Fitting a helical minibinder to ribosomal protein uS9

How can a small protein grip a surface rich in positive charge? On the bacterial small ribosomal subunit protein uS9, the site is a set of strands and loops where lysines and arginines mingle with tyrosines, threonines and an isoleucine. A binder must accommodate charged tips, hydrogen-bonding groups and greasy surfaces side by side.

Target: MATQKYFYGTGKRKSAIARVRLYSGNKPGGVTVNGKPLQEAIPVEIWQKSATRPLEILEISDNVSIVAKTHGGGISGQADALSLGISRALIKMDPAFRKKLKTKGLLTRDSRVKESKKYGLKRARKAQQFTKR

Starting binder, with two helices: ESEEERRKREERELLEQNLRSNEGQLGELEAMLEEYKGRDAKEERLVRSVMAEVRREIRELEREIAALQ

Predicted structure:
């Protein structure tokens, strides 16, 4: 039994967490969420489209399979978390996708990477506040 | 490098990549845990349960990698 390569992506939206495994190079497997097809796990068509938008933007829906688990939040939050998780997994598969996904606003939730840059400008917001009190 | 040696190296590389992915995911969950700690017991419990799942997956990957040696 051969090991299958996958790329992880984690998405968070409000209280919803999505853990995404992206498998490439296989026959189309679609999107499975919590052991069920996307349509059953997220039974609202608008949110199904929201979750898969990164795949549609890159025109790669037929070339990858997504297996995901969602935790917490409501269905709309889970759909947004899935979208972010899929986007991040795609970037791990091919970093060249980052620019297009960012331009389409599919990476807008995550700003954790910028904390060290802000702090490097001397007075990080948290340290400046704390120091006066 | 023989064909069998190549296959083994490639499988090890795949497992190690999957391991690094899971380790990264665990780190993101740890940061998320700090956001809920002491503020929302329900969300904190949820994040901890997700972390436990990821830790089990990491252990499974570590065992598979060790078995290739």
């Amino acid at each position: 039994m051969a090991t299958q390569k996958y790329f992880y992506g984690t998405g968070k939206r409000k209280s919803a967490i999505a853990r995404v495994r992206l498998y490439s190079g296989n026959k189309p497997g679609g999107v499975t969420v919590n052991g069920k097809p996307l349509q059953e796990a997220i039974p609202v068509e608008i949110w199904q489209k929201s979750a898969t938008r990164p795949l549609e933007i890159l025109e790669i829906s037929d070339n990858v399979s997504i297996v995901a688990k969602t935790h917490g939040g409501g269905i709309s939050g889970q759909a947004d978390a899935l979208s972010l998780g899929i986007s991040r997994a795609l970037i791990k598969m091919d970093p060249a996708f980052r620019k297009k996904l960012k331009t389409k606003g599919l990476l807008t939730r995550d700003s954790r990477v910028k904390e060290s840059k802000k702090y490097g400008l001397k007075r990080a917001r948290k340290a400046q506040q704390f120091t006066k009190r | 490098e023989s064909e069998e040696e190549r296959r083994k190296r490639e499988e090890r590389e795949l497992l190690e990549q999957n391991l690094r992915s899971n380790e990264g995911q665990l780190g993101e969950l740890e940061a998320m845990l700090e956001e809920y700690k002491g503020r929302d017991a329900k969300e904190e419990r949820l994040v901890r349960s997700v972390m436990a799942e990821v830790r089990r997956e990491i252990r499974e990957l570590e065992r598979e990698i060790a078995a290739l040696q």

All structures, and all gains, losses and ties described here, are computed estimates rather than measurements. Each mutant is built from and compared with the working design, the best so far. Replacements are always in the binder.

Is L14M, in the first helix, predicted to compromise binding? Result: No, it matches the working design. Leucine packs against target K5, while methionine rests on target T3. One greasy contact seems as good as the other, and leucine stays.

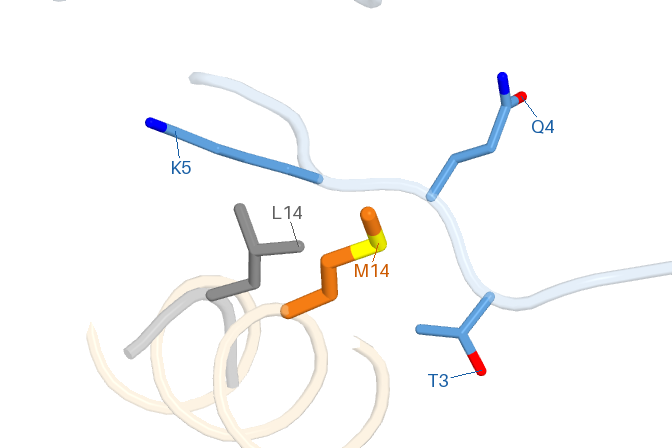
L14M near target T3, Q4 and K5, with the old side chain gray, the new one orange and target residues blue. These views use one predicted model apiece and draw its polar contacts as dashes; the discussion ignores those that don't recur across predictions.

Does S21N, further along that helix, reduce predicted affinity? Result: No, affinity seems to increase greatly. Serine only packs on target Y8. Asparagine retains that contact, packs on target Y6 and hydrogen-bonds to its backbone, probably because the amide reaches further than a hydroxyl. Elsewhere, binder E28 gains a salt bridge to target K92, and binder Y36 engages target K12. S21N joins the working design.

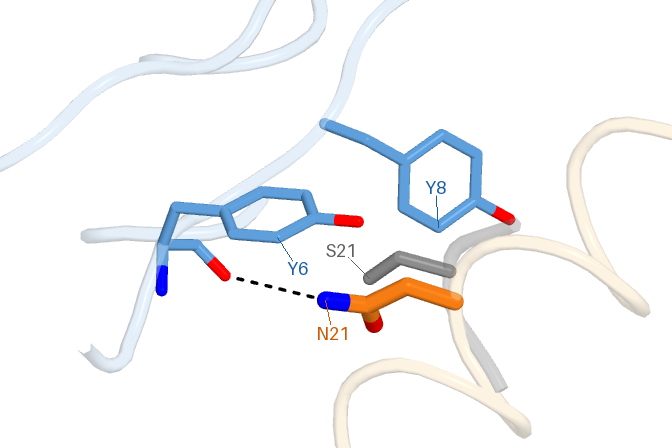
S21N with target Y6 and Y8.

Could E43H, in the second helix, weaken the modelled interaction? Result: Yes, it likely weakens it a great deal. Glutamate forms a salt bridge with target K12 and a hydrogen bond with target S15. Histidine merely packs on S15. Binder E35 picks up K12, however, so the lost bonds may not be the whole explanation.

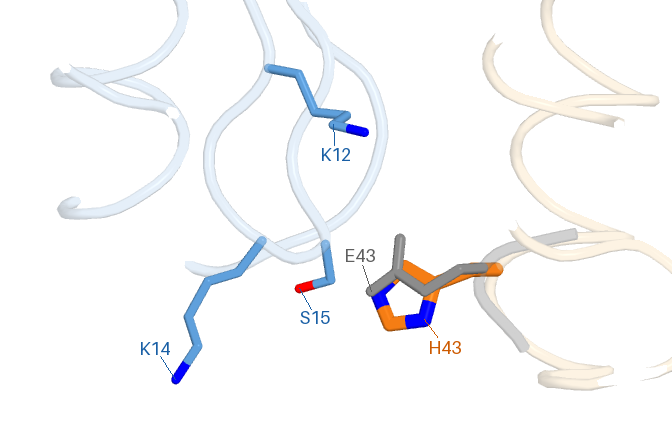
E43H with target K12, K14 and S15.

Is the interaction likely to be reinforced by E28L, in the first helix? Result: No, it is likely badly undermined. Glutamate packs on target Y8, hydrogen-bonds to target T10 and pairs with target K92. Leucine can supply neither polar bond, which may be why this mutant has no reliable placement.

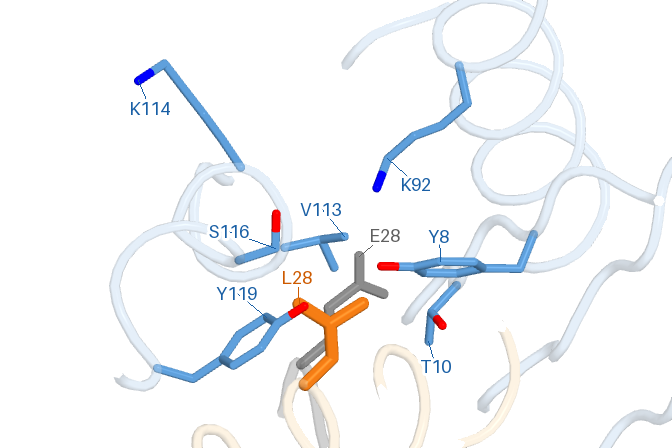
E28L amid target residues including Y8, T10 and K92.

Is N18H, in the first helix, expected to compromise binding? Result: No, it is an improvement. Asparagine packs on target Y6. Histidine does too, while also touching target A2 and hydrogen-bonding to the backbone of target Q4. A polar ring seems suited to both jobs. Although binder E43 lets go of target S15, N18H is carried forward.

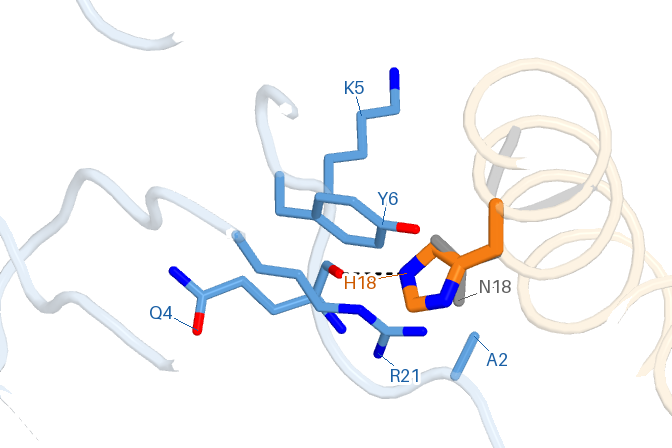
N18H with target A2, Q4 and Y6, the old binder overlaid on the new pose.

Does Q25R, in the first helix, reduce computed affinity? Result: Yes, affinity seems to fall sharply. Glutamine packs on target Y8 and R19 and hydrogen-bonds to target T10 and R19. With arginine, no convincing complex emerges, plausibly because a long, positive side chain is forced against R19.

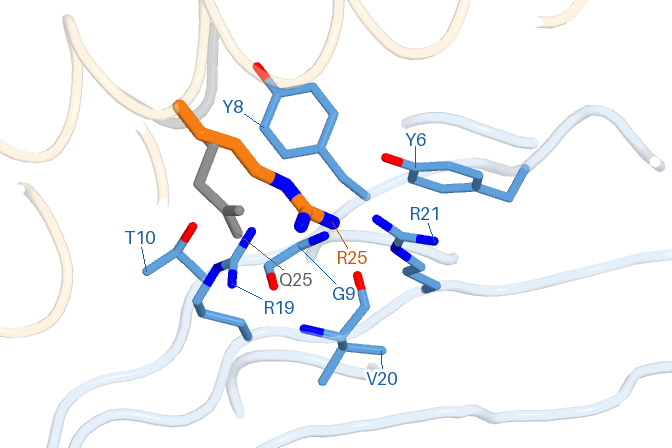
Q25R overlaid on the earlier pose, near target Y8, T10 and R19.

Could L29F, in the first helix, weaken predicted binding? Result: Unlikely; it should stay similar. Leucine only grazes target T10 and I17, whereas phenylalanine packs on both and on target R19. Binder V50 loses its contact with I17, perhaps offsetting the gain. Leucine is retained.

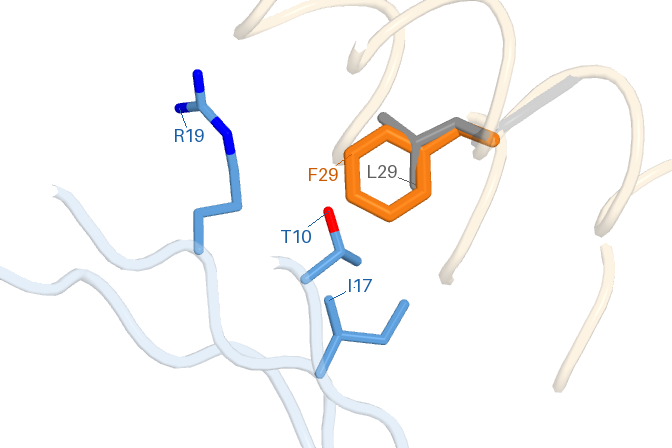
L29F with target T10, I17 and R19, the old binder overlaid on the new pose.

Are E43R, V47I, V54R and E64Y, all in the second helix, likely to reinforce the interaction? Result: No, they likely undermine it severely. Beforehand, E43 pairs with target K12, V54 packs on target R19, V47 skims target K12 and I17, and E64 brushes target M1. The mutant has no dependable pose. An arginine facing R19 is suspect, but no single replacement can be blamed.

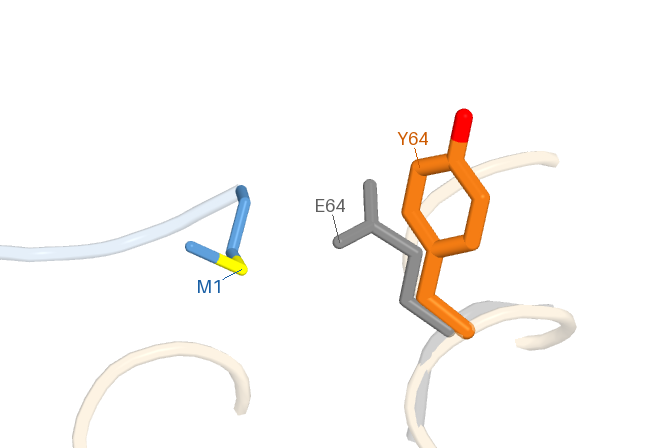
E64Y overlaid on the earlier pose, beside target M1.

Is Q25N predicted to compromise binding? Result: Yes, heavily. Asparagine preserves glutamine's contacts with target Y8 and T10 but loses both the packing and the hydrogen bond with target R19. The same amide, one carbon shorter, apparently cannot reach.

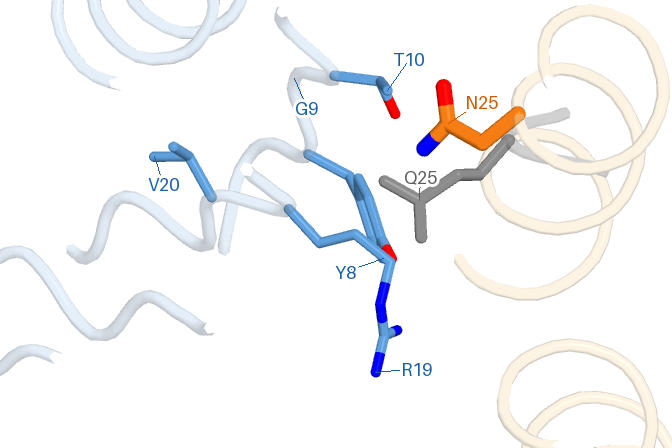
Q25N with target Y8, T10 and R19.

Does Q25D reduce modelled affinity? Result: Yes, affinity seems to drop steeply. Glutamine's links to target Y8, T10 and R19 give way to an uncertain placement. A negative charge ought to suit R19, but aspartate is as short as asparagine, again suggesting that reach matters.

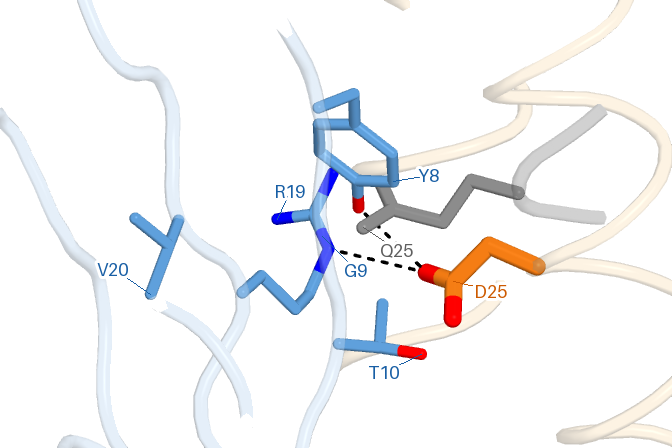
Q25D with target Y8, T10 and R19.

Could N22M, E43W, V50L and E53W together weaken the computed interaction? Result: Yes, likely by a wide margin. Position 22 loses its hydrogen bond to target Y6. W43 trades a salt bridge to target K12 for packing on target K12, S15 and I17, and L50 loses valine's contact with target R19. W53 gives up salt bridges to target R19 and K69 and a hydrogen bond to target H71. Greasy bulk seems a poor substitute for these polar bonds, though the individual costs are unknown.

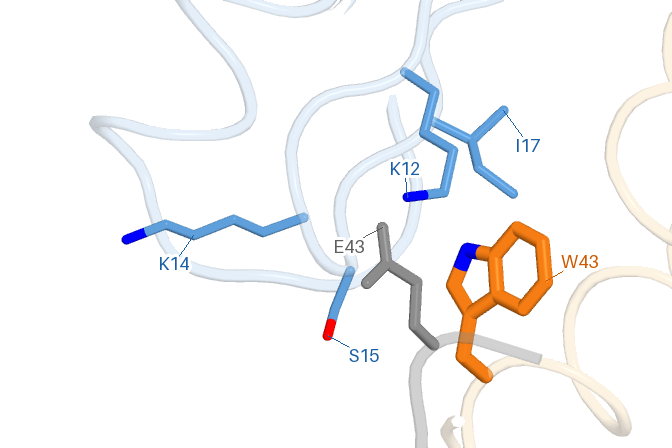
E43W with target K12, S15 and I17.

Is the interaction likely to be reinforced by E35Y, Y36M, R39Y and E64S? Result: No, it is likely left as is. At the end of the first helix, position 35 exchanges a salt bridge to target K114 for packing on target K117 and K118 and a backbone hydrogen bond to K118. M36 keeps target K12 but loses target V113. Loop position 39 and position 64 shed only glancing contacts. The trades seem to balance, and none is kept.

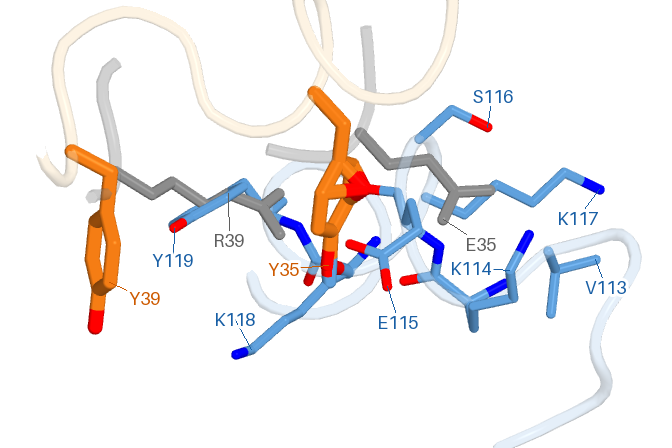
E35Y and R39Y near target K114, K117 and K118.

Is N22W, in the first helix, expected to compromise binding? Result: Yes, substantially. Asparagine hydrogen-bonds to target Y6, while the tryptophan mutant finds no trustworthy pose. The large ring may crowd a spot suited to a small polar group.

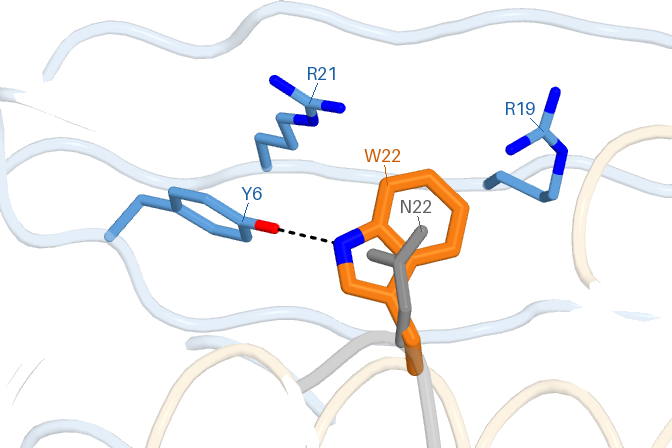
N22W with target Y6, R19 and R21.

Does R39K, in the binder's loop, reduce predicted affinity? Result: No, affinity seems steady. Arginine only brushes target V113, K117 and K118, and lysine has no lasting partner, so little appears to be at stake. Arginine stays.

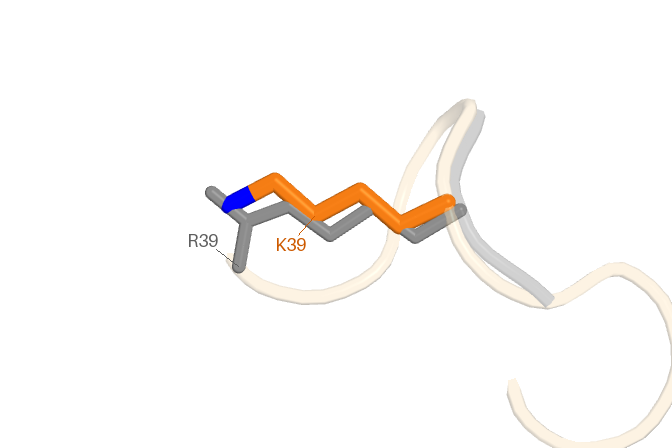
R39K, the old binder overlaid on the new pose, with no target residue near enough to draw.

Could E43R alone weaken modelled binding? Result: Unlikely; it should stay similar. The salt bridge to target K12 goes, but arginine packs on target K14 and hydrogen-bonds to its backbone, while binder E35 takes over K12. Position 43 therefore need not be acidic, and the new backbone bond may supply what histidine lacks. The replacement is not adopted.

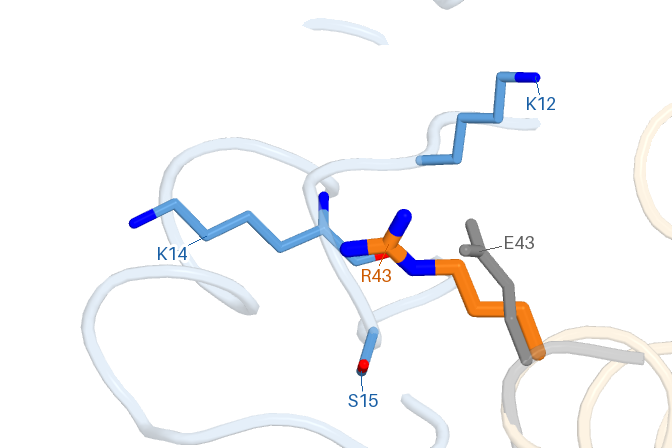
E43R with target K12, K14 and S15.

Are Q17W, H18F, V50F and E64M likely to reinforce the interaction? Result: No, they likely undermine it greatly. In the working design, Q17 and H18 hydrogen-bond to the target backbone at Y6 and Q4 respectively, V50 nestles against target I17, R19 and H71, and E64 grazes target M1. The mutant cannot be placed reliably. Lost bonds and crowding are both plausible, but cannot be separated.

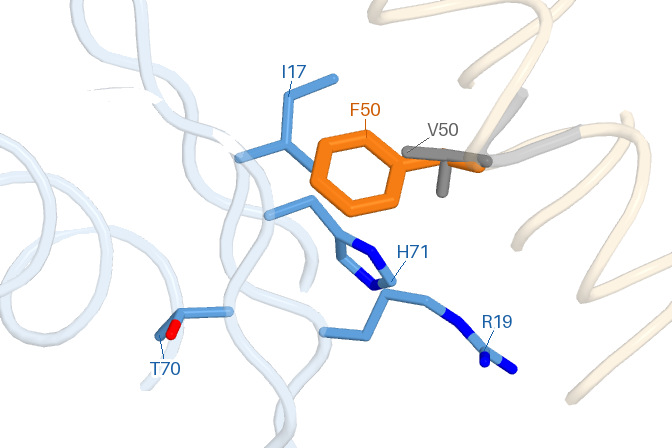
V50F overlaid on the earlier pose, near target I17, R19 and H71.

Is K37E, in the binder's loop, predicted to compromise binding? Result: No, it matches the working design. Neither side chain holds a steady contact, so extra negative charge seems of little use without a partner. Lysine remains.

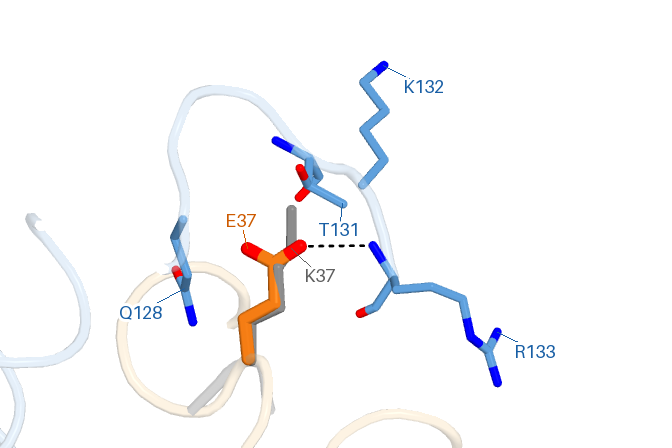
K37E with target Q128, T131, K132 and R133.

Do Q25E, L29F, E43M and E64R together reduce computed affinity? Result: No, affinity seems to increase. E25 keeps its packing on target Y8 and replaces hydrogen bonds to target T10 and R19 with a salt bridge to R19, offering glutamine's reach with a complementary charge. F29 packs on target T10, I17 and R19, where leucine makes little contact. M43 leaves target K12 to rest on target S15, and R64 trades a brush with target M1 for a hydrogen bond to target T3. L29F alone is neutral, and the credit belongs to the set, which enters the working design.

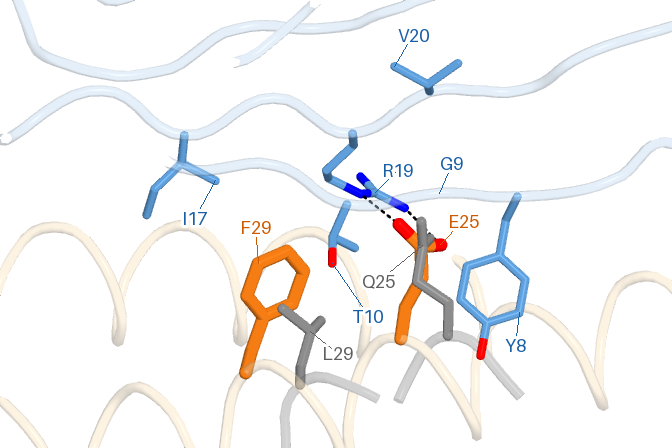
Q25E and L29F with target Y8, T10, I17 and R19.

Could H18R, E28Q, E34D and R64W weaken the predicted interaction? Result: Yes, likely very much. R18 still packs on target Y6 but lacks the backbone hydrogen bond to target Q4. Q28 retains target T10 but loses a hydrogen bond to target Y8 and the salt bridge to target K92. W64 releases target T3, and position 34 has no steady partner either way. The binder also shifts, so the cost cannot be assigned to one replacement.

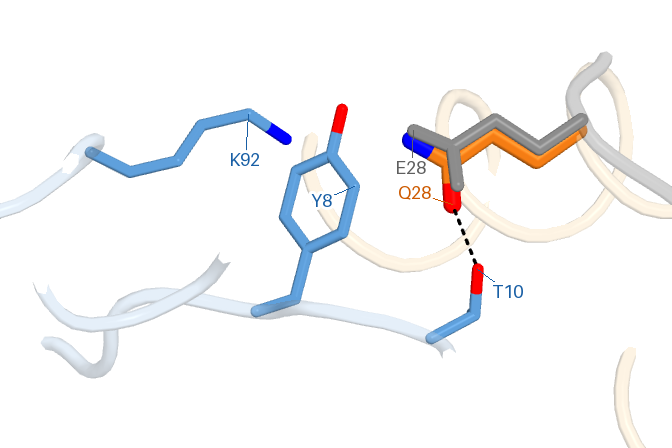
E28Q with target Y8, T10 and K92.

The best design carries N18H, S21N, Q25E, L29F, E43M and E64R. It is predicted to bind far better than the start, with a confidently modelled interface.

Final binder: ESEEERRKREERELLEQHLRNNEGELGEFEAMLEEYKGRDAKMERLVRSVMAEVRREIRELERRIAALQ

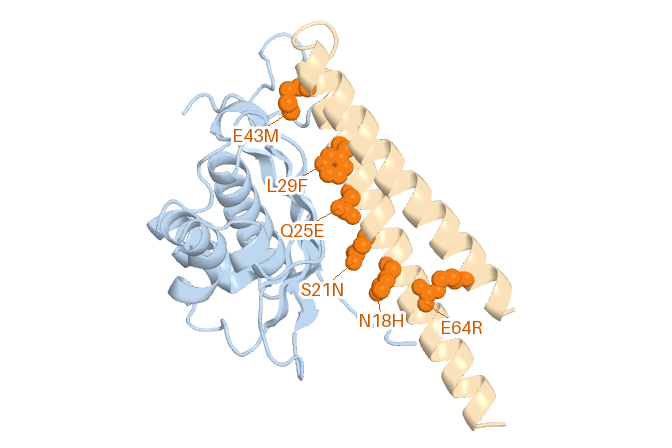
The final complex, with the target pale blue, the binder pale orange and side chains that differ from the start as orange spheres.

What does this target want? Along the first helix, the predictions favor polar side chains that bond to the target backbone at Q4 and Y6, notably binder H18 and N21, supported by Q17 and a compact N22. Position 25 appears to need the length of glutamine or glutamate to reach target R19, and position 28 favors glutamate facing target T10 and K92.

On the second helix, the favored designs keep E53 and E57 against the basic patch of target R19, R21 and K69. Hydrophobic binder residues 29, 32, 46 and 50 cover the area around target I17 and H71. Positions 14, 37 and 39 tolerate the replacements tried, while position 43 accepts some side chains but not all. The predictions discourage short side chains at 25, positive charge facing target R19, and greasy or bulky groups in place of the polar contacts at 22 and 28.